Mutating a nanobody against a gammaproteobacterial cytoplasmic protein

The target, a cytoplasmic protein from Gammaproteobacteria: MSWTLEDLQALIDSRRGWEVDSVDSGTLIINNSEDSLIAYLTVSEQQIVVESILFPEQNVHDVDALNREILQTHKLIPLTNIGVNRVDEVNYYVAYGALSSQAKDKSIIIEIATLFRNAETFIDMYNHHLAY

The starting nanobody, numbered sequentially like the target: QVQLQESGGGLVQAGGSLRLSCAASGTKIRYLAFGWYRQAPGKERELVAGIYAYDVTKYADSVKSRFTISRDNAKNTVYLQMNSLKPEDTAVYYCAAVYVLSNEWAYWGQGTQVTVSS

In silico complex, binder last:
């Protein structure tokens, strides 16, 4: 039986240190009180996707070099991947994880917690590509 | 359920200043990216300024250094400070917003008129 957004909200809301807001687009927004990071969780028939923004592309001085390094290295960090999202004409690097929509509640909690931790790890790993 | 309400438009002489406000309800603005668009009669709607995650900002070349986009999370409001206004800045100004996971602007205000006289 696949997860509904309502059931996911109840599960996530039960965890200490996380605040969940629901939004009218079928997305849950998960606030991590420890570090003020935000994760965005969506559910489809096939999967649960949770994402957090790492840094904007405009902060990267050589996008091709960073993308090559990401493709070679991001899979070394368990349970979390890197992609690029586009908002208007602005690109962002995002950390994300995807689970089956039938995943067990424990796996969902682990994925979210790991995403918050790995977002910091990815920022540190690729910081030498960033220009401020 | 997200609603955007613009205010602060009006008539101003060239060289003057205006500050537009976009008040959001139904969500927290820290979850959103925002854009100010403008449309003059007979012209296409154009992006004037955007504010994105990590307070990344983007400006049209025609307004760079004269306009400043900002936000106040406590007031749930986004601003456009418009200085050194010119007659060609005359337009209806629209606030647009989207959750940062989405590729398309999903929420639009009804617009506020800015008229700059010579």
């Amino acid at each position: 039986m696949s997860w509904t957004l309502e059931d996911l909200q109840a599960l996530i809301d039960s965890r200490r240190g996380w605040e969940v807001d629901s939004v009218d687009s079928g997305t849950l927004i998960i606030n991590n009180s420890e570090d003020s990071l935000i994760a965005y969780l969506t559910v489809s028939e096939q999967q649960i996707v949770v994402e957090s923004i790492l840094f904007p592309e405009q902060n990267v001085h050589d996008v091709d070099a960073l993308n090559r390094e990401i493709l070679q290295t991001h899979k070394l960090i368990p349970l979390t991947n890197i992609g690029v999202n586009r908002v208007d004409e602005v690109n962002y690097y995002v950390a994300y994880g995807a689970l089956s929509s039938q995943a067990k509640d424990k796996s969902i909690i682990i994925e979210i917690a790991t995403l918050f931790r790995n977002a910091e790890t990815f920022i540190d790993m690729y910081n030498h590509h960033l220009a401020y | 359920q997200v609603q955007l309400q613009e205010s602060g438009g009006g008539l101003v002489q060239a060289g003057g200043s205006l500050r537009l406000s976009c008040a959001a309800s139904g969500t927290k603005i820290r979850y959103l990216a925002f854009g100010w668009y403008r449309q003059a009669p007979g012209k296409e709607r154009e992006l004037v300024a955007g504010i994105y995650a990590y307070d990344v900002t983007k400006y049209a070349d025609s307004v760079k250094s004269r306009f400043t986009i900002s936000r106040d999370n406590a007031k749930n409001t986004v601003y456009l400070q418009m200085n050194s206004l010119k007659p060609e800045d005359t337009a209806v100004y629209y606030c647009a917003a989207v959750y940062v996971l989405s590729n398309e602007w999903a929420y639009w205000g009804q617009g506020t008129q800015v008229t700059v006289s010579s």

Every structure and outcome here is computed, and none is measured in an assay.

Trial 1. In the binder's CDR2, A53 contacts target Y92 and hydrogen-bonds to it through the backbone. In CDR3, L101 touches target Y40 and E51. What do A53G and L101I do to the starting design?

Prediction: The computed effect is neutral, and the starting design stays. G53 only grazes the target, while I101 keeps both contacts and adds target T42. A new backbone hydrogen bond from binder V100 to target Y92 may offset the one lost.

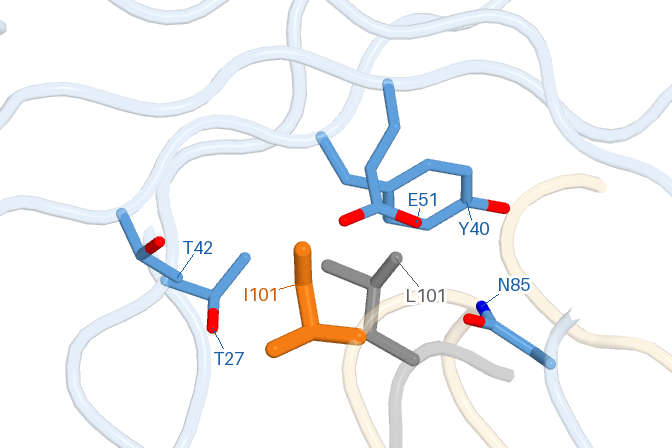
L101I beside target Y40, T42 and E51, with the old side chain gray, the new one orange and target residues blue. Dashes in these pictures mark polar contacts in a single prediction; the text goes by what most predictions agree on, which may be fewer bonds.

Trial 2. Binder Y31, in CDR1, hydrogen-bonds to target D21 and N31 and lies against I29 and I38. Binder V56 touches target P56 and Q58. How do Y31R and V56N fare?

Prediction: The pair is computed to be strongly unfavorable and is dropped. No reliable binding geometry emerges. Both mutations put more polar groups against partly hydrophobic surfaces, so either could be responsible.

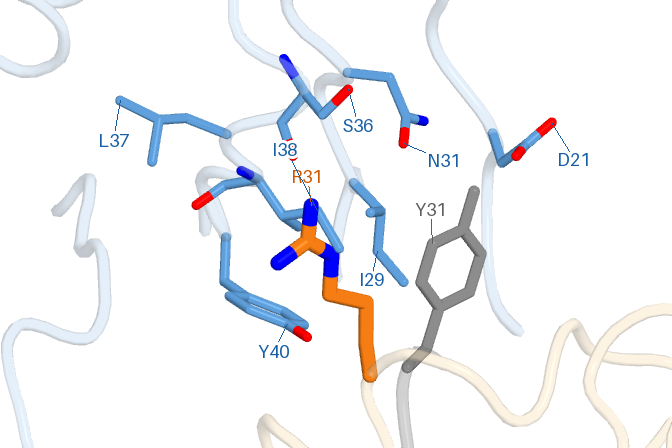
Y31R near target D21, I29, N31 and I38, with the variant laid onto the earlier design's pose.

Trial 3. Binder Y31 has those same contacts, while binder T57 has no consistent target partner. What follows from Y31F and T57S?

Prediction: They are predicted to destabilize the complex severely, leaving the binder's placement uncertain, and are discarded. Phenylalanine keeps the ring but lacks the hydroxyl, suggesting that hydrogen bonding to target D21 and N31 matters in the starting design. A contribution from T57S cannot be excluded.

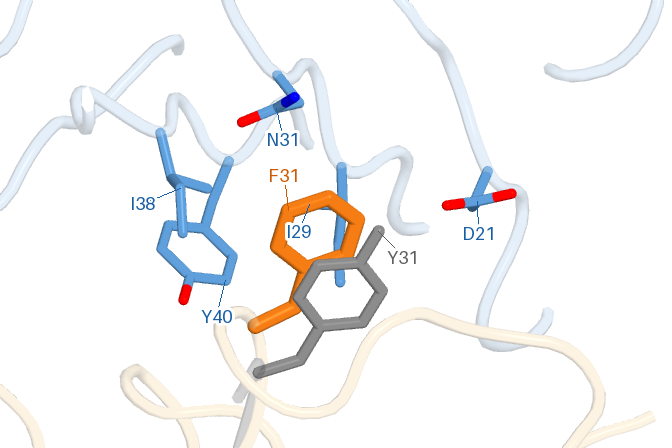
Y31F among target D21, I29, N31 and I38.

Trial 4. Binder W105, in CDR3, rests against target D88, and binder Y31 spans target D21, I29, N31 and I38. What happens with Y31K and W105K?

Prediction: The predicted effect is strongly negative, so neither is kept. Each lysine could in principle pair with an aspartate, but no dependable complex is modelled. The added charge probably cannot replace two broad aromatic surfaces.

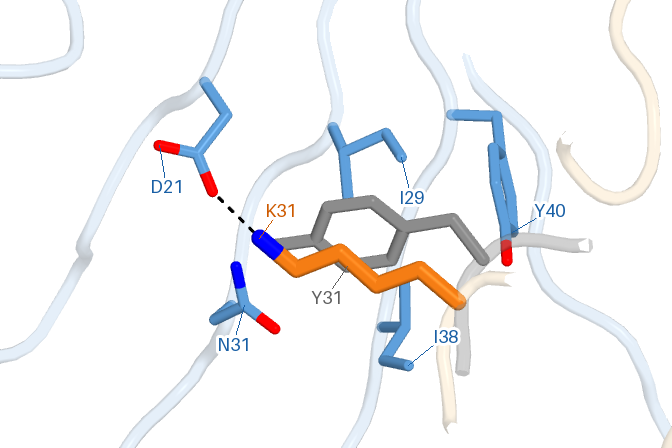
Y31K near target D21, I29, N31 and I38.

Trial 5. Binder Y52 hydrogen-bonds to target D88 and also contacts V87, V90 and Y92. Its neighbor A53 sits against target Y92. What is expected of Y52M and A53E?

Prediction: They are predicted to impair binding and are set aside. The binder's position becomes uncertain. Methionine cannot donate a side-chain hydrogen bond to target D88, and glutamate adds bulk and charge near an acidic loop. Either may contribute.

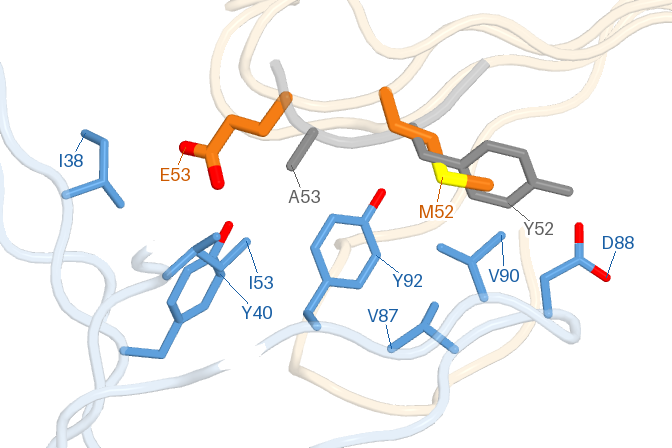
Y52M and A53E near target V87, D88, V90 and Y92.

Trial 6. Binder K58 only brushes target D88, E89 and V90, the loop where binder Y52 makes its hydrogen bond. How does the complex respond to Y52F and K58N?

Prediction: This combination is computed to be unfavorable, with no well-defined pose, and is rejected. Losing both a hydroxyl and a positive charge plausibly makes CDR2 a poorer match for the target's acidic loop.

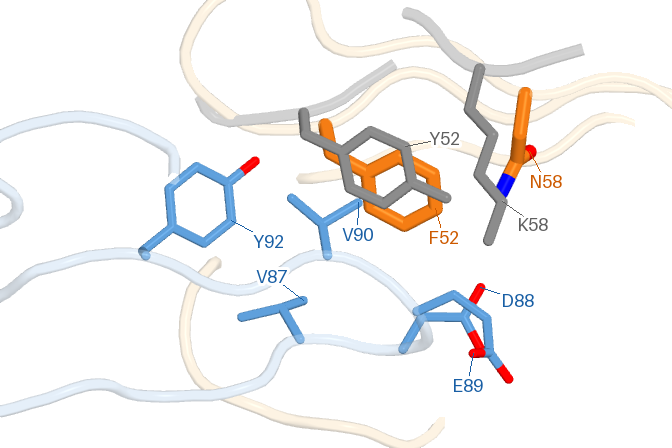
Y52F and K58N beside target D88, E89 and V90.

Trial 7. Binder V56 lies against target P56 and Q58, and binder Y107, in CDR3, hydrogen-bonds to target D24. What do V56A and Y107L do?

Prediction: They are predicted to diminish binding sharply, and the starting design remains the best design so far. The binder cannot be placed reliably. Alanine offers less surface and leucine cannot form the side-chain hydrogen bond, so two separate attachment points may weaken together.

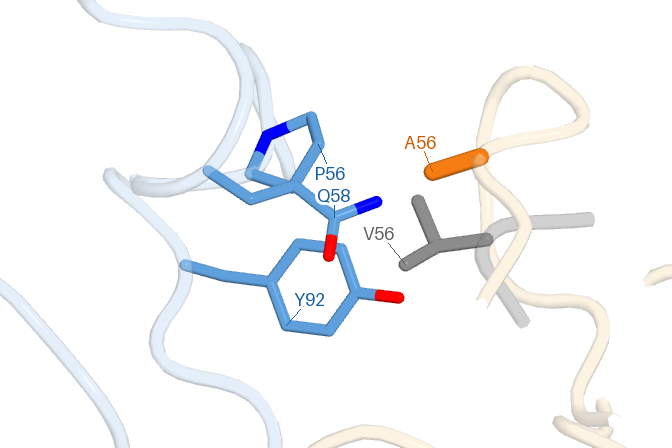
V56A next to target P56, Q58 and Y92.

Trial 8. Binder Y99, in CDR3, touches target V23 and I29, and binder Y31 shares the I29 contact. What comes of Y31V and Y99R?

Prediction: The predicted effect is large and negative, and both are abandoned. There is no trustworthy pose to inspect. Valine shortens the reach of position 31 and arginine brings charge to a hydrophobic patch, which may leave that patch poorly covered.

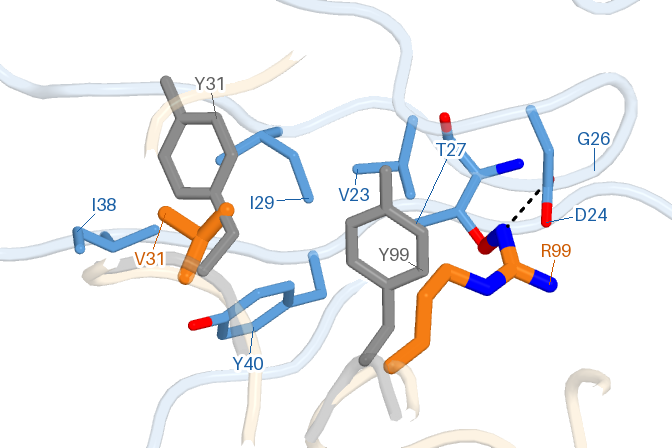
Y31V and Y99R around target V23, I29 and I38.

Trial 9. Binder Y54, in CDR2, lies along target I53 through P56 and hydrogen-bonds to the backbone of I53 and L54. Binder V98, in CDR3, just grazes target V87. How do Y54W and V98K fare?

Prediction: The pair is predicted to improve binding and gives the best design so far. W54 covers target L54, F55 and P56 and reaches Y132, while K98 forms a salt bridge with target D88. Binder K58 gains a hydrogen bond to the target E89 backbone, though binder Y31 loses its bond to target D21. The larger ring and the charge pair are both plausible causes.

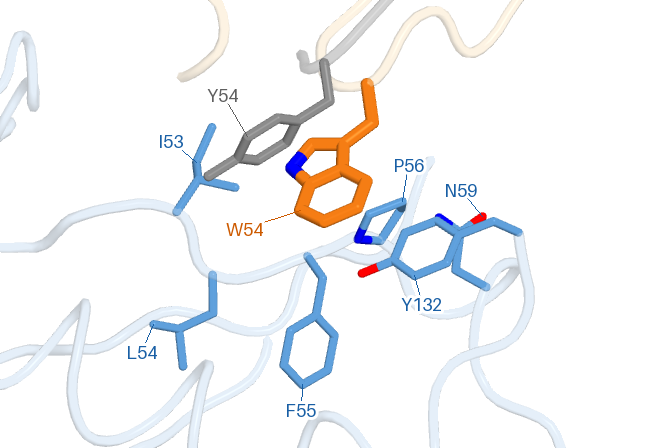
Y54W against target L54, F55, P56 and Y132.

Trial 10. Binder W54 now has those contacts, while binder V100 touches target I53 and Y92 and makes a backbone hydrogen bond to Y40. What follows from W54Y and V100R?

Prediction: They are computed to be unfavorable and are not adopted. Y54 regains a hydrogen bond to the target L54 backbone but loses Y132, and R100 makes only glancing contact. A long, charged side chain probably fits this hydrophobic site badly, although the reversion may also cost something.

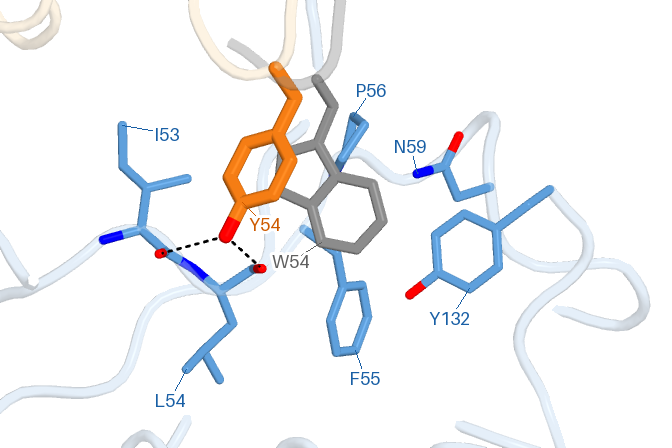
W54Y alongside target I53, L54, F55, P56 and Y132.

Trial 11. In the best design so far, Y31 touches target N31 and I38, and Y99 touches target V23, I29 and Y40. What is the effect of Y31L and Y99K?

Prediction: They are predicted to destabilize the complex and are dropped. L31 still fits, meeting target D21, I29, N31 and I38. K99 contacts target V23 and D24 but leaves I29 and Y40, and binder V100 and L101 also lose contacts. Thinner hydrophobic coverage by CDR3 is a possible cause.

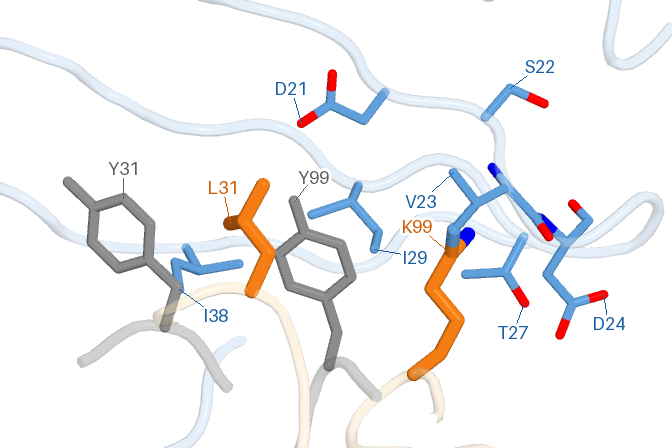
Y31L and Y99K near target D21, V23, D24, I29 and I38.

Trial 12. Binder W54 covers target L54, F55, P56 and Y132, and binder V100 meets target Y40, I53 and Y92. What do W54L and V100F do?

Prediction: Predicted binding is essentially unchanged, so the trial 9 design stays. L54 contacts target I53, F55 and P56, while F100 touches only target Y40. Elsewhere, binder A53 and Y107 regain hydrogen bonds to target Y92 and D24. Both mutated positions appear to tolerate other hydrophobic shapes, at least together.

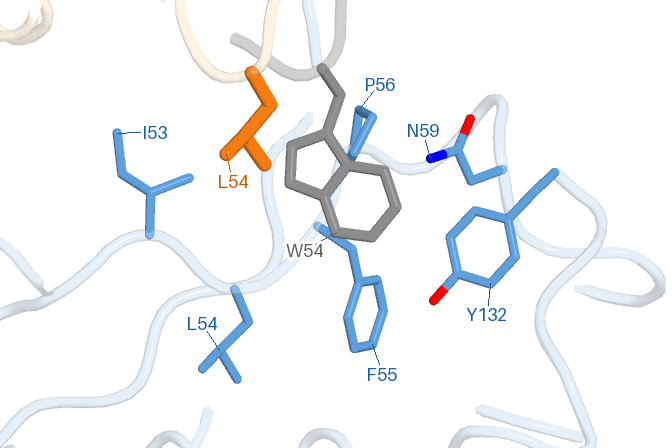
W54L beside target I53, F55 and P56.

Trial 13. Binder K58 hydrogen-bonds to the target E89 backbone and touches V90. Binder S102 skims target V23, Y40 and V87. How do K58L and S102V fare?

Prediction: The predicted effect is negligible, and neither is carried forward. L58 makes little contact, whereas V102 settles against target V23, T27 and Y40. The new packing may balance the lost hydrogen bond.

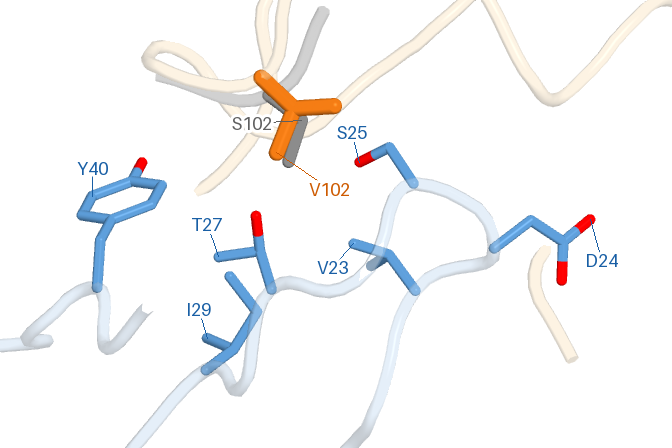
S102V near target V23, T27 and Y40.

Trial 14. Binder Y99 rests on target V23, I29 and Y40. What happens with Y99I alone?

Prediction: This mutation is predicted to boost binding, and the variant becomes the best design so far. I99 contacts target V23, T27 and Y40. Binder R30 regains target I38, and binder A53 recovers its backbone hydrogen bond to target Y92, though a couple of other contacts fade. An aliphatic side chain may suit this patch better than tyrosine and let the neighboring loops settle.

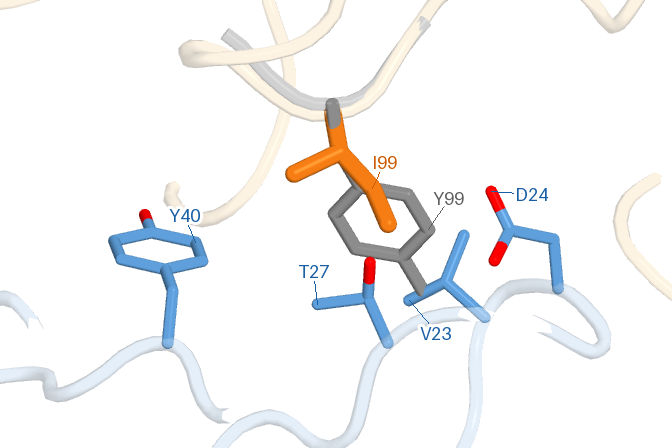
Y99I near target V23, T27 and Y40, with the parent binder laid onto the variant's pose.

Trial 15. Binder R30, in CDR1, hydrogen-bonds to target N31 and the S36 backbone and touches I38. Binder L101 contacts target Y40, E51 and I53. What is expected of R30E and L101D?

Prediction: They are computed to be about neutral and are not kept. E30 retains only faint contact, and D101 sits near the like-charged target E51. Binder Y31 gains a hydrogen bond to target N31, but the contacts do not really explain why so little changes.

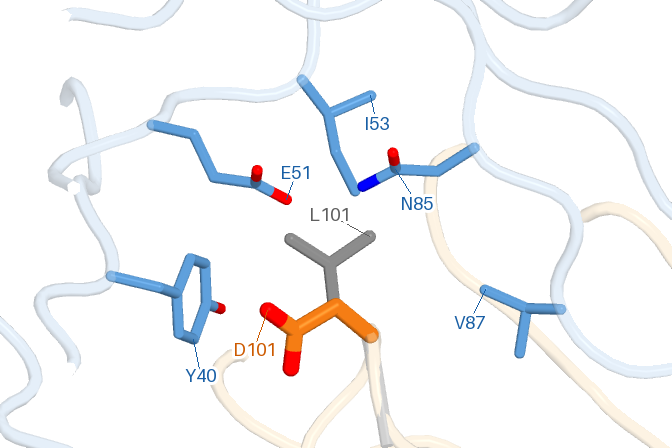
L101D near target Y40, E51 and I53.

Trial 16. Binder K98 forms a salt bridge with target D88, and binder V100 touches target Y40. How does the complex respond to K98H and V100L?

Prediction: The pair is predicted to impair binding, so the trial 14 design stays. H98 hydrogen-bonds to target D88, and L100 contacts target Y40 and I53. Binder N103 adds hydrogen bonds to the target backbone. Trading the salt bridge for a mostly uncharged histidine is the likelier cost, though V100L is not tested alone.

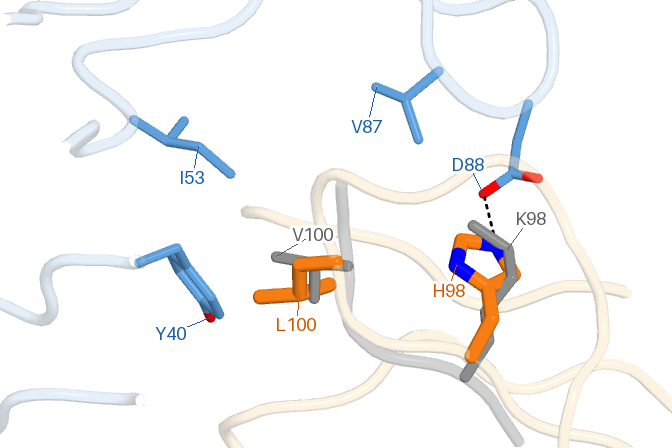
K98H and V100L near target Y40, I53 and D88.

Trial 17. Binder Y52 now touches only target D88, without a hydrogen bond, and binder I99 contacts target V23, T27 and Y40. What do Y52W and I99M do?

Prediction: The predicted effect is positive, and both are kept. W52 hydrogen-bonds to target D88 and reaches V90, while M99 adds target I29 to the existing contacts. Binder Y31 and V56 gain contacts, although binder W54 and K58 lose hydrogen bonds to the target backbone. The indole's hydrogen-bond donor and methionine's flexible reach may each help.

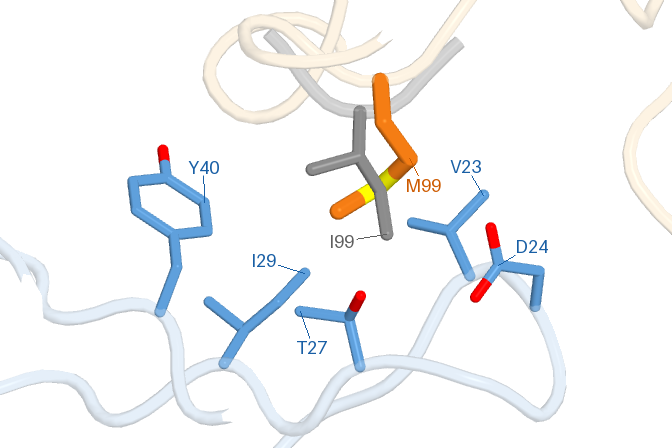
I99M among target V23, T27, I29 and Y40.

The best design overall comes from trial 17 and differs from the start by Y52W, Y54W, V98K and Y99M. It has a confidently modelled interface and is predicted to improve binding greatly.

Its sequence: QVQLQESGGGLVQAGGSLRLSCAASGTKIRYLAFGWYRQAPGKERELVAGIWAWDVTKYADSVKSRFTISRDNAKNTVYLQMNSLKPEDTAVYYCAAKMVLSNEWAYWGQGTQVTVSS

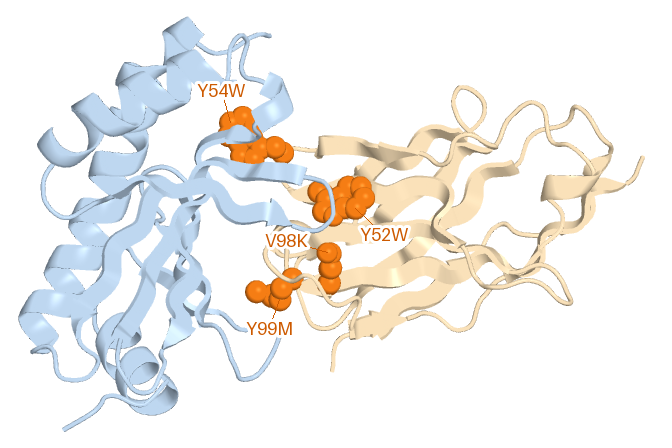
The whole final complex, with the target pale blue, the binder pale orange and side chains that differ from the start shown as orange spheres.

The predictions favor a binder that covers the target's hydrophobic patches while engaging its D88. Facing that aspartate, they favor lysine at binder position 98 and an aromatic hydrogen-bond donor at 52, tryptophan in the best design. Binder position 99 does best with isoleucine or methionine against target V23, T27 and Y40, and Y99I is the only gain traced to a single mutation.

They also favor keeping tyrosine at binder position 31, where it can cover target I29 and I38 and hydrogen-bond to D21 and N31. Binder position 54 suits a sizable hydrophobic side chain along target F55 and P56, supported by valine at 56, and position 100 suits a hydrophobic residue against target Y40. Binder positions 30, 101 and 102 appear more tolerant.

The changes to avoid, each seen only alongside another mutation, are replacing binder Y31, removing the donor at 52 or the charge at 98, making 56 smaller or polar, and putting a positive charge at 99 or 100.